A nanobody against a MazF family protein

The target is a MazF family transcriptional regulator from Bacillota, and the binder is a nanobody (VHH). Every structure and binding outcome described here is computed by a predictive model rather than measured. Residues are numbered sequentially along each chain, not by an antibody scheme.

Target sequence: MYNQGDIVLIPVPFSDLTNRKQRPVLIISNDDYNKITEDIVVVAITSQLRDLDYSVVIEGTNLEEGTLKTTSAVRADKVYTLSKNIVRKKFGRVNAEVIHDIQSKLNALKRGTRGSEL

Starting design: QVQLQESGGGLVQPGGSLRLSCAASGFTFSNYWMSWVRQAPGEGREWVSDINGDGSLTYYADSVKGRFTIARDNVKNTLYLLMDSLKSDDTAVYYCARLELDADSDDNIAYWGQGTQVTVSS

A model of the two together, with the target as the first chain:
């Protein structure tokens, strides 16, 4: 069972020739969607802390399960729909504050900051 | 200081059993996913098994599923690998590893121990 807020590991395409390369992603699709569909909607996690206008920075205290090696960014501007079948394993979970903040960043991405000044 | 010390390896005949232990110190053991990884001579590292902090989630490589069991004792700060029905292909140095989420790492291994040798042969 995959839930909103879970961090899961997915494979990366062979662009760099490593057999075992995988990346963490955060599940943002809601629990009802995740239960009934073959897919999940996710956002990327990176340790590259630049160009963060549409990102939420996370530290170890932002995880309810698992631990974070280094400060990372959840990229609301890197959204993917993925099959559940490619998920290798669950690996962590963020707290509700992170989910709230990423939802705000997704909304800002859709509306534009200038258009939502009200 | 993070320390991981594996023990329990040795020489065993095919079909035999071993229990590996890993004593952890220097960190809050129950907060971390832990892993067993092995390396045979002349081979790369092969992932064996993972277990989450409270032990409620376990994962196994296909090559060991049904034969190996990962477990942890969060009171004694010890990780275990119970190995049954051992085969010659299981011969390797077995490493205990502490996992952390790392967006730039392929294996999320933050620390590992010195390893313990398991040899399955006649």
């Amino acid at each position: 069972m995959y839930n909103q807020g879970d961090i899961v590991l997915i494979p990366v395409p062979f662009s760099d020739l490593t057999n075992r390369k995988q990346r963490p992603v955060l599940i943002i699709s809601n629990d009802d969607y995740n239960k009934i569909t073959e897919d999940i909607v996710v956002v990327a996690i990176t340790s590259q802390l630049r160009d963060l206008d549409y990102s939420v920075v996370i530290e170890g205290t932002n995880l309810e399960e698992g631990t974070l090696k280094t400060t990372s960014a959840v990229r609301a501007d890197k959204v993917y729909t993925l099959s559940k079948n490619i998920v290798r394993k669950k690996f962590g979970r963020v707290n509700a504050e992170v989910i709230h903040d990423i939802q705000s960043k997704l909304n800002a991405l859709k509306r534009g900051t200038r258009g939502s000044e009200l | 200081q993070v320390q991981l010390q594996e023990s329990g390896g040795g020489l065993v005949q095919p079909g035999g059993s071993l229990r590996l232990s890993c004593a952890a110190s220097g960190f809050t053991f129950s907060n971390y996913w832990m892993s067993w990884v092995r390396q045979a001579p002349g081979e790369g590292r092969e992932w064996v098994s993972d277990i989450n902090g409270d032990g409620s989630l376990t994962y196994y490589a296909d090559s060991v599923k049904g034969r190996f069991t990962i477990a942890r004792d969060n009171v004694k700060n010890t990780l275990y690998l119970l190995m049954d029905s051992l085969k010659s292909d299981d011969t390797a140095v077995y490493y205990c590893a502490r996992l952390e989420l790392d967006a730039d790492s392929d294996d999320n291994i933050a620390y590992w121990g010195q390893g313990t040798q398991v040899t399955v042969s006649s």

The starting design sits across several target strands and their neighbouring loops. From its CDR3, L101 nestles among target I7, P24, L68 and F91 and forms backbone-to-backbone hydrogen bonds with target T67 and K69. Binder W33, L99 and N108 also meet target F91. In CDR2, D50 forms a salt bridge with target K89, N52 hydrogen-bonds to target E65, and Y59 and L57 lie along target K89 and K90. This design is the first running best, and each step is made from the running best and compared with it.

1. N108F replaces a CDR3 asparagine that rests against target F91. The variant shows a predicted gain in affinity and becomes the running best. F108 keeps that contact and also reaches target L9, while a backbone hydrogen bond from binder R45 to target R20 is lost. An aromatic ring probably suits these nonpolar neighbours better than a polar amide does.

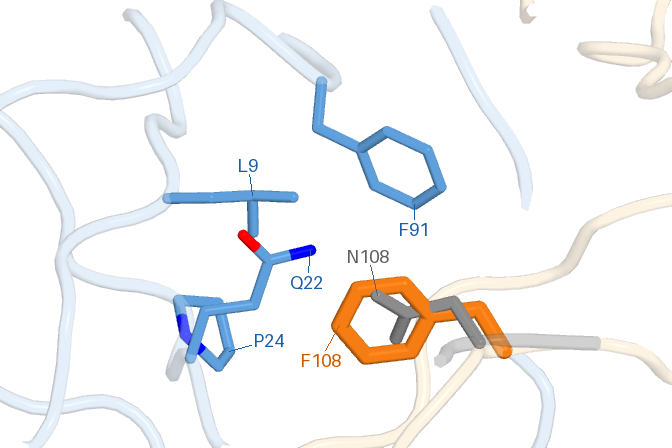
N108F beside target L9, Q22, P24 and F91, with the old side chain in gray, the new one in orange and target residues in blue. Dashes in these pictures mark polar contacts in a single prediction; the text counts only contacts that most of the models share.

2. W33A+G53P alters CDR1 and CDR2. Binder W33 lies against target K90 and F91 and hydrogen-bonds to the F91 backbone, while G53 has no lasting contact. By the model's reckoning, the variant is a far weaker binder than the running best, and it is dropped. A33 makes no consistent contact, and P53 only grazes target E65 and G66. Losing the large ring is a plausible cause, but proline may also strain CDR2, and the effects cannot be separated.

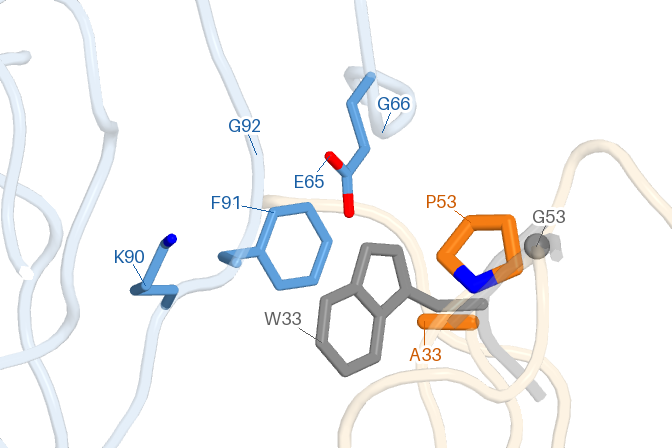
W33A+G53P with target E65, G66, K90, F91 and G92.

3. D106G removes a CDR3 aspartate that leans on target K21 and forms a salt bridge with it. The change is predicted to render the binder far less potent at binding the target and is not kept. G106 makes only a backbone hydrogen bond to target Q22. Binder W33 trades target K90 for K89, and binder L99 leaves target F91. The aspartate therefore seems to help position the binder as well as pair with a charge.

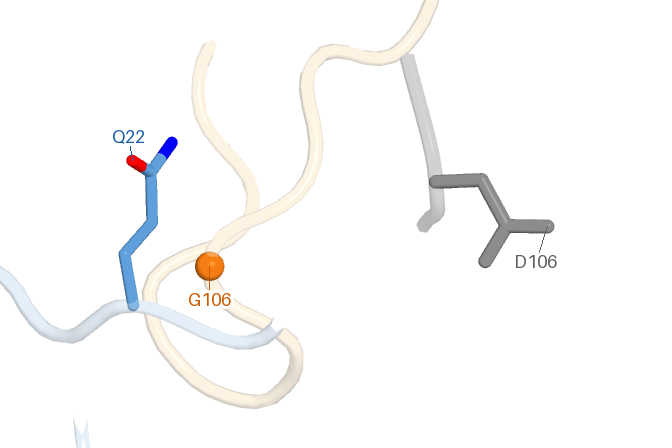
D106G with target Q22, the old binder laid onto the new pose.

4. E100D shortens a CDR3 glutamate that lies along target K69. With it installed, the design is expected to prove a much inferior binder, so the running best stands. D100 still meets target K69, and adds contact with L68 and a hydrogen bond to T67. These contacts do not explain the loss.

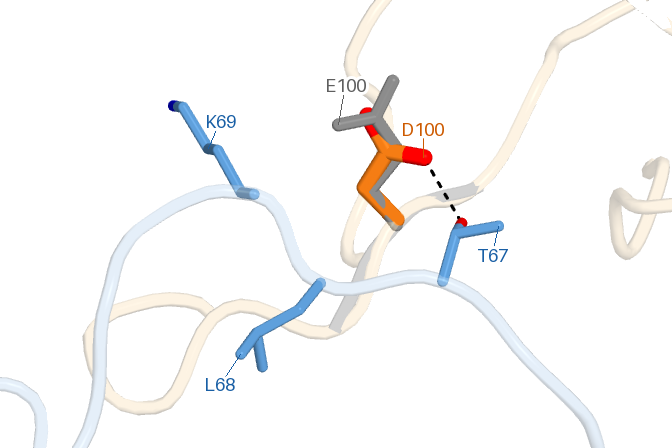
E100D with target T67, L68 and K69.

5. L99H replaces a CDR3 leucine in contact with target F91. Carrying it, the binder is predicted to bind far worse than the running best, and leucine stays. The model cannot place the variant reliably, so its contacts are unknown. A polar, rigid imidazole may fit poorly where leucine meets the target's aromatic ring.

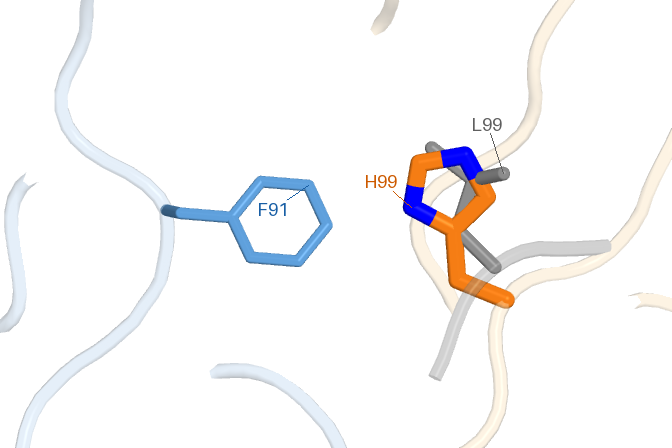
L99H with target F91, the variant laid onto the earlier design's pose.

6. W33F replaces the CDR1 tryptophan that touches target K90 and F91 and bonds to the F91 backbone. The result is a predicted gain in affinity, and the variant becomes the running best. F33 gives up the hydrogen bond and settles against target E65, G66 and F91. The smaller ring probably fits this spot better while still covering it. The gain comes even though binder D54 now lies near the like charge of target E65.

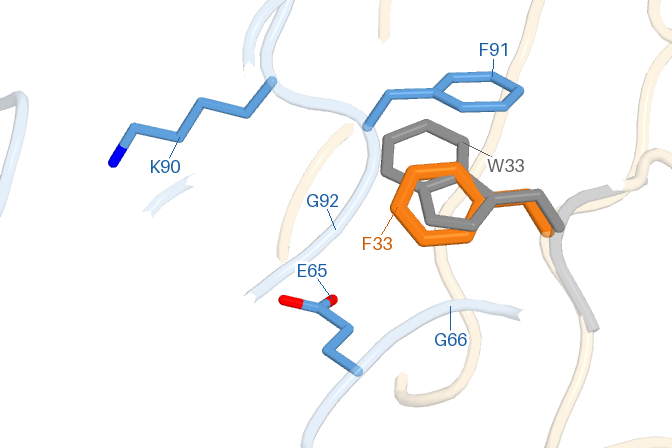
W33F with target E65, G66, K90, F91 and G92.

7. E100D is now made with F33 present, again shortening the glutamate beside target K69. By the model's reckoning, this variant is a far weaker binder than the running best, and it is set aside. D100 touches target K69 and hydrogen-bonds to T67. The same result in two backgrounds suggests that glutamate's extra reach matters, since the charge is unchanged.

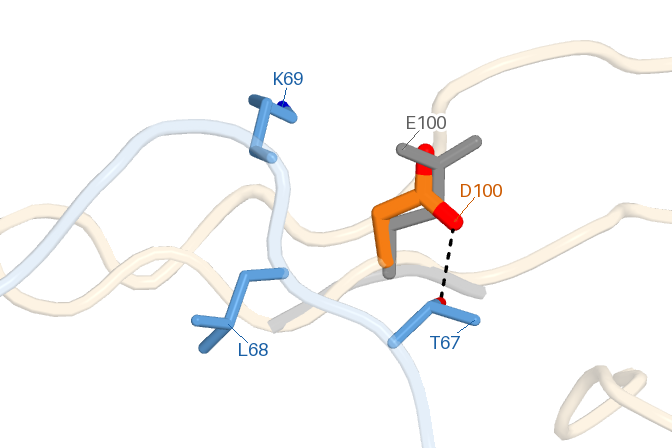
E100D beside target T67, L68 and K69.

8. I109S puts a small polar residue in place of a CDR3 isoleucine that has no stable contact with the target. In the prediction, it renders the binder neither appreciably more nor less potent at binding, and the running best is unchanged. S109 also stays clear of the target, which probably accounts for the indifference.

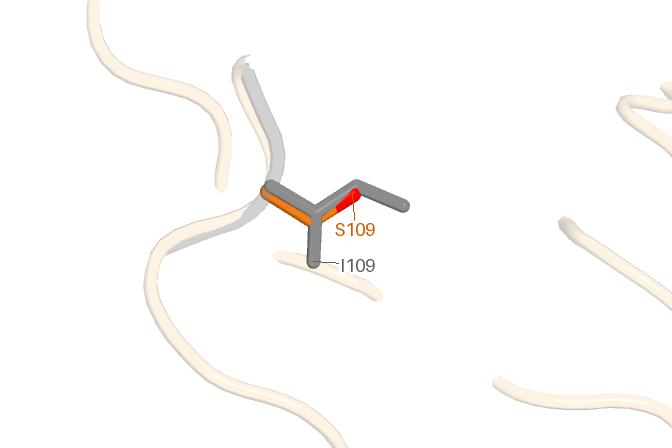
I109S, with no target residue close enough to be drawn.

9. G53H+L101Q changes a CDR2 glycine that brushes target E65 and the CDR3 leucine seated among target I7, P24, L68 and F91. With both installed, the design is expected to prove a greatly inferior binder, and neither is kept. No dependable binding arrangement emerges. Putting an amide into a hydrophobic pocket is a likely cause, although this step alone cannot exclude harm from the histidine.

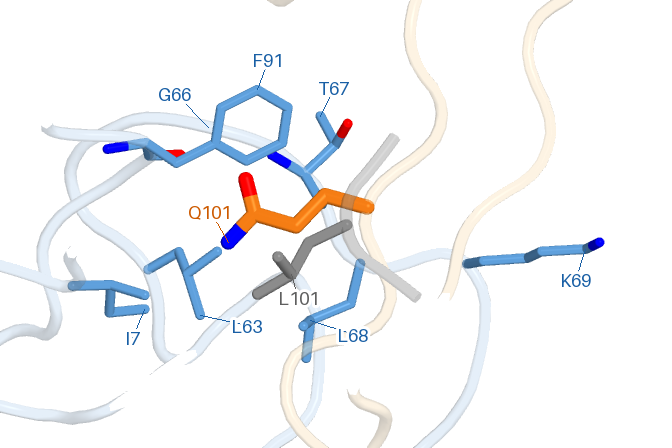
L101Q with target I7, L63, G66, T67, L68, K69 and F91, the variant laid onto the earlier design's pose.

10. D107G+I109S alters two CDR3 residues, neither in regular contact with the target. Carrying the pair, the binder is predicted to bind better than the running best and takes its place. G107 skims target L9, Q22, P24 and F91, and S109 meets target K69. New backbone hydrogen bonds join binder L99 to target T67 and binder D106 to target Q22, while D106 loses target R20 and F108 loses target L9. Since I109S alone made little difference, the gain appears to need D107G, by itself or together with the serine. Glycine may let the loop settle closer by removing a charged side chain and freeing the backbone.

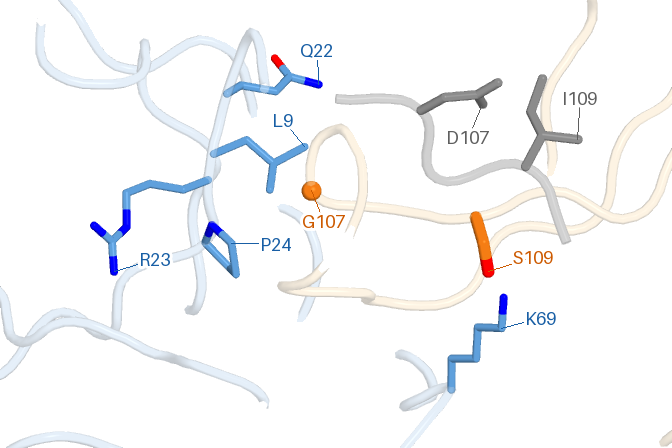
D107G+I109S with target L9, Q22, R23, P24 and K69, the old binder laid onto the new pose.

11. Y32F+F108M changes a CDR1 tyrosine resting on target T67 and the CDR3 phenylalanine resting on target F91. Predicted affinity is roughly at parity, and the running best stays. Each new residue keeps its predecessor's partner. Unless opposing effects cancel, the hydroxyl at binder position 32 seems dispensable, and position 108 seems to accept a nonpolar side chain without a ring.

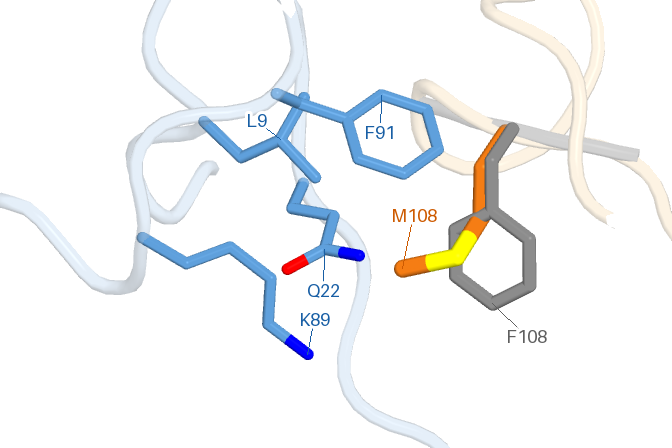
F108M with target L9, Q22, K89 and F91.

12. L101Q, now alone, replaces the leucine that sits among target I7, P24, L68 and F91 and pairs its backbone with target T67 and K69. By the model's reckoning, the variant is a far weaker binder than the running best, and it is discarded. Again the binder cannot be placed with confidence. This change is thus enough for a large loss without G53H, probably because the nonpolar pocket cannot repay the cost of stripping water from an amide.

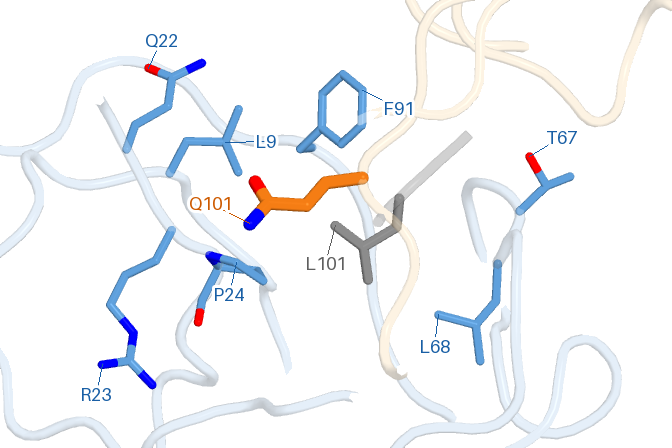
L101Q with target L9, Q22, R23, P24, T67, L68 and F91, the variant laid onto the earlier design's pose.

13. N31D+F33L falls within CDR1, where N31 lightly touches target G66 and T67, and F33 now spans target E65, G66, K90, F91 and G92. The pair is predicted to render the binder much less potent at binding and is not carried forward. D31 keeps the same slight contacts, but L33 reaches only target F91. Hydrogen bonds from binder N52 to target E65 and from binder L99 to target T67 disappear. Leucine probably covers too little of this surface, though the added charge may contribute.

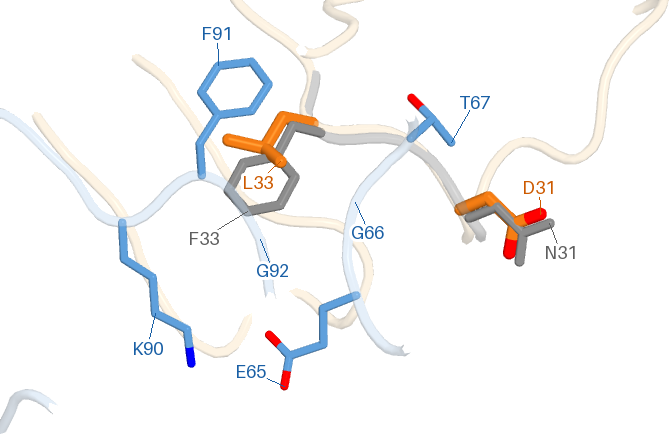
N31D+F33L with target E65, G66, T67, K90, F91 and G92.

14. D106W replaces the aspartate that now lies against target K21 and Q22 and hydrogen-bonds to their backbone. With tryptophan installed, the design is expected to prove an inferior binder, so aspartate remains. W106 still touches target K21 and keeps its own backbone bond to Q22, but the side-chain hydrogen bonds are gone, as is the bond from binder L99 to target T67. Taken with D106G, this suggests that the carboxylate's polar interactions matter and that bulk does not replace them.

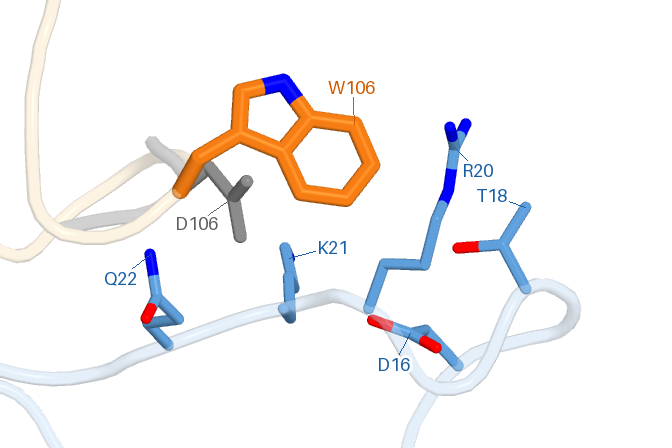
D106W with target D16, T18, R20, K21 and Q22.

15. F33L+N52Y changes the CDR1 ring that spans target E65, G66 and K90 to G92, along with the CDR2 asparagine that hydrogen-bonds to target E65. Carrying both, the binder is predicted to bind far worse than the running best, which stands. L33 again meets only target F91. Y52 touches target E65, K90 and F91 and bonds to the K90 backbone, while binder Y59 loses its own bond to that backbone and its contact with target K89. The new tyrosine seems to displace an existing interaction, but neither change can be blamed alone.

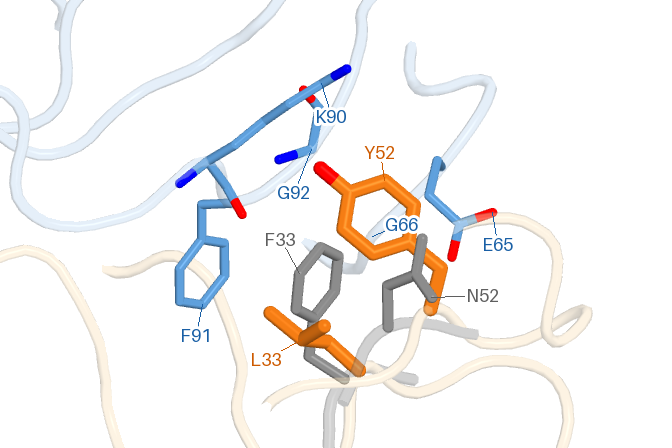
F33L+N52Y with target E65, G66, K90, F91 and G92.

16. F33P+D102S replaces the same CDR1 ring and a CDR3 aspartate that lies against target K69. The variant shows a large predicted loss of affinity and is dropped. P33 retains only target F91, and S102 has just a glancing contact with target P24 and K69. Binder W47 gains contact with target K89, and binder D50 and N52 with target F91. However, binder L101 leaves target P24, and hydrogen bonds from N52 to target E65 and from D106 to the target K21 backbone are lost. The interface appears to shift broadly, and either change could be responsible.

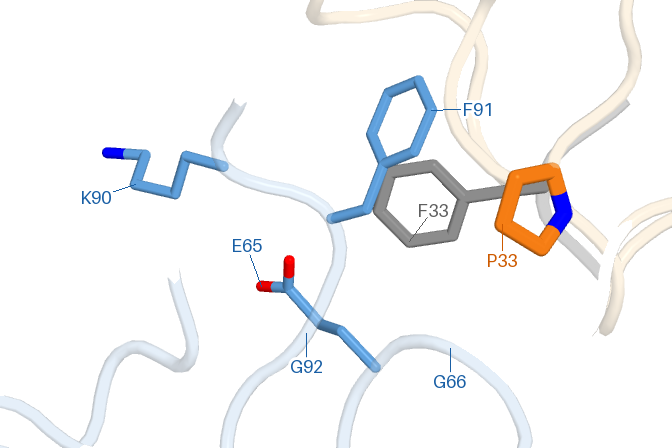
F33P with target E65, G66, K90, F91 and G92.

The best design overall is that of step 10, carrying W33F+D107G+N108F+I109S. It is predicted to bind far better than the starting design, and its interface is modelled with confidence.

Final design: QVQLQESGGGLVQPGGSLRLSCAASGFTFSNYFMSWVRQAPGEGREWVSDINGDGSLTYYADSVKGRFTIARDNVKNTLYLLMDSLKSDDTAVYYCARLELDADSDGFSAYWGQGTQVTVSS

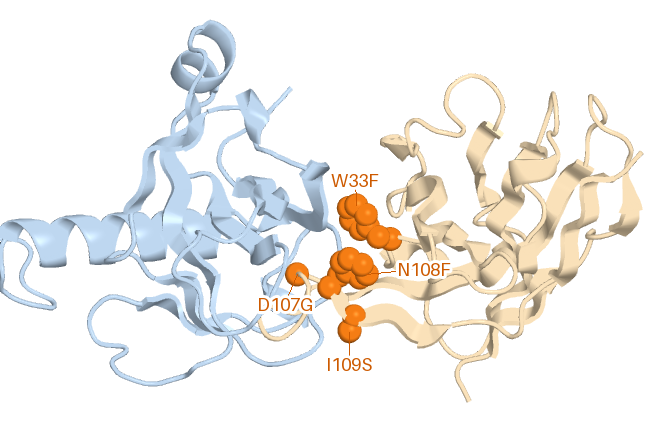
The whole final complex, with the target in pale blue, the binder in pale orange and the side chains that differ from the start as orange spheres.

Against this target, the predictions favour a nonpolar core around target F91. Binder position 101 calls for a hydrophobic side chain such as leucine in the pocket of target I7, P24, L68 and F91, supported by leucine at 99 and by phenylalanine, or perhaps methionine, at 108. At binder position 33 they favour an aromatic ring, phenylalanine over tryptophan. Every variant without that ring fares far worse, although each also carries a second change.

Around the core, they favour glutamate at binder position 100 beside target K69, aspartate at 106 to engage target K21 and Q22, and glycine at 107, tried only with serine at 109. Binder D50, N52 and Y59 supply polar contacts with target K89, E65 and K90 that are probably worth preserving. The predictions argue against polar replacements at binder positions 99 and 101, a shorter acid at 100 and removal of the carboxylate at 106.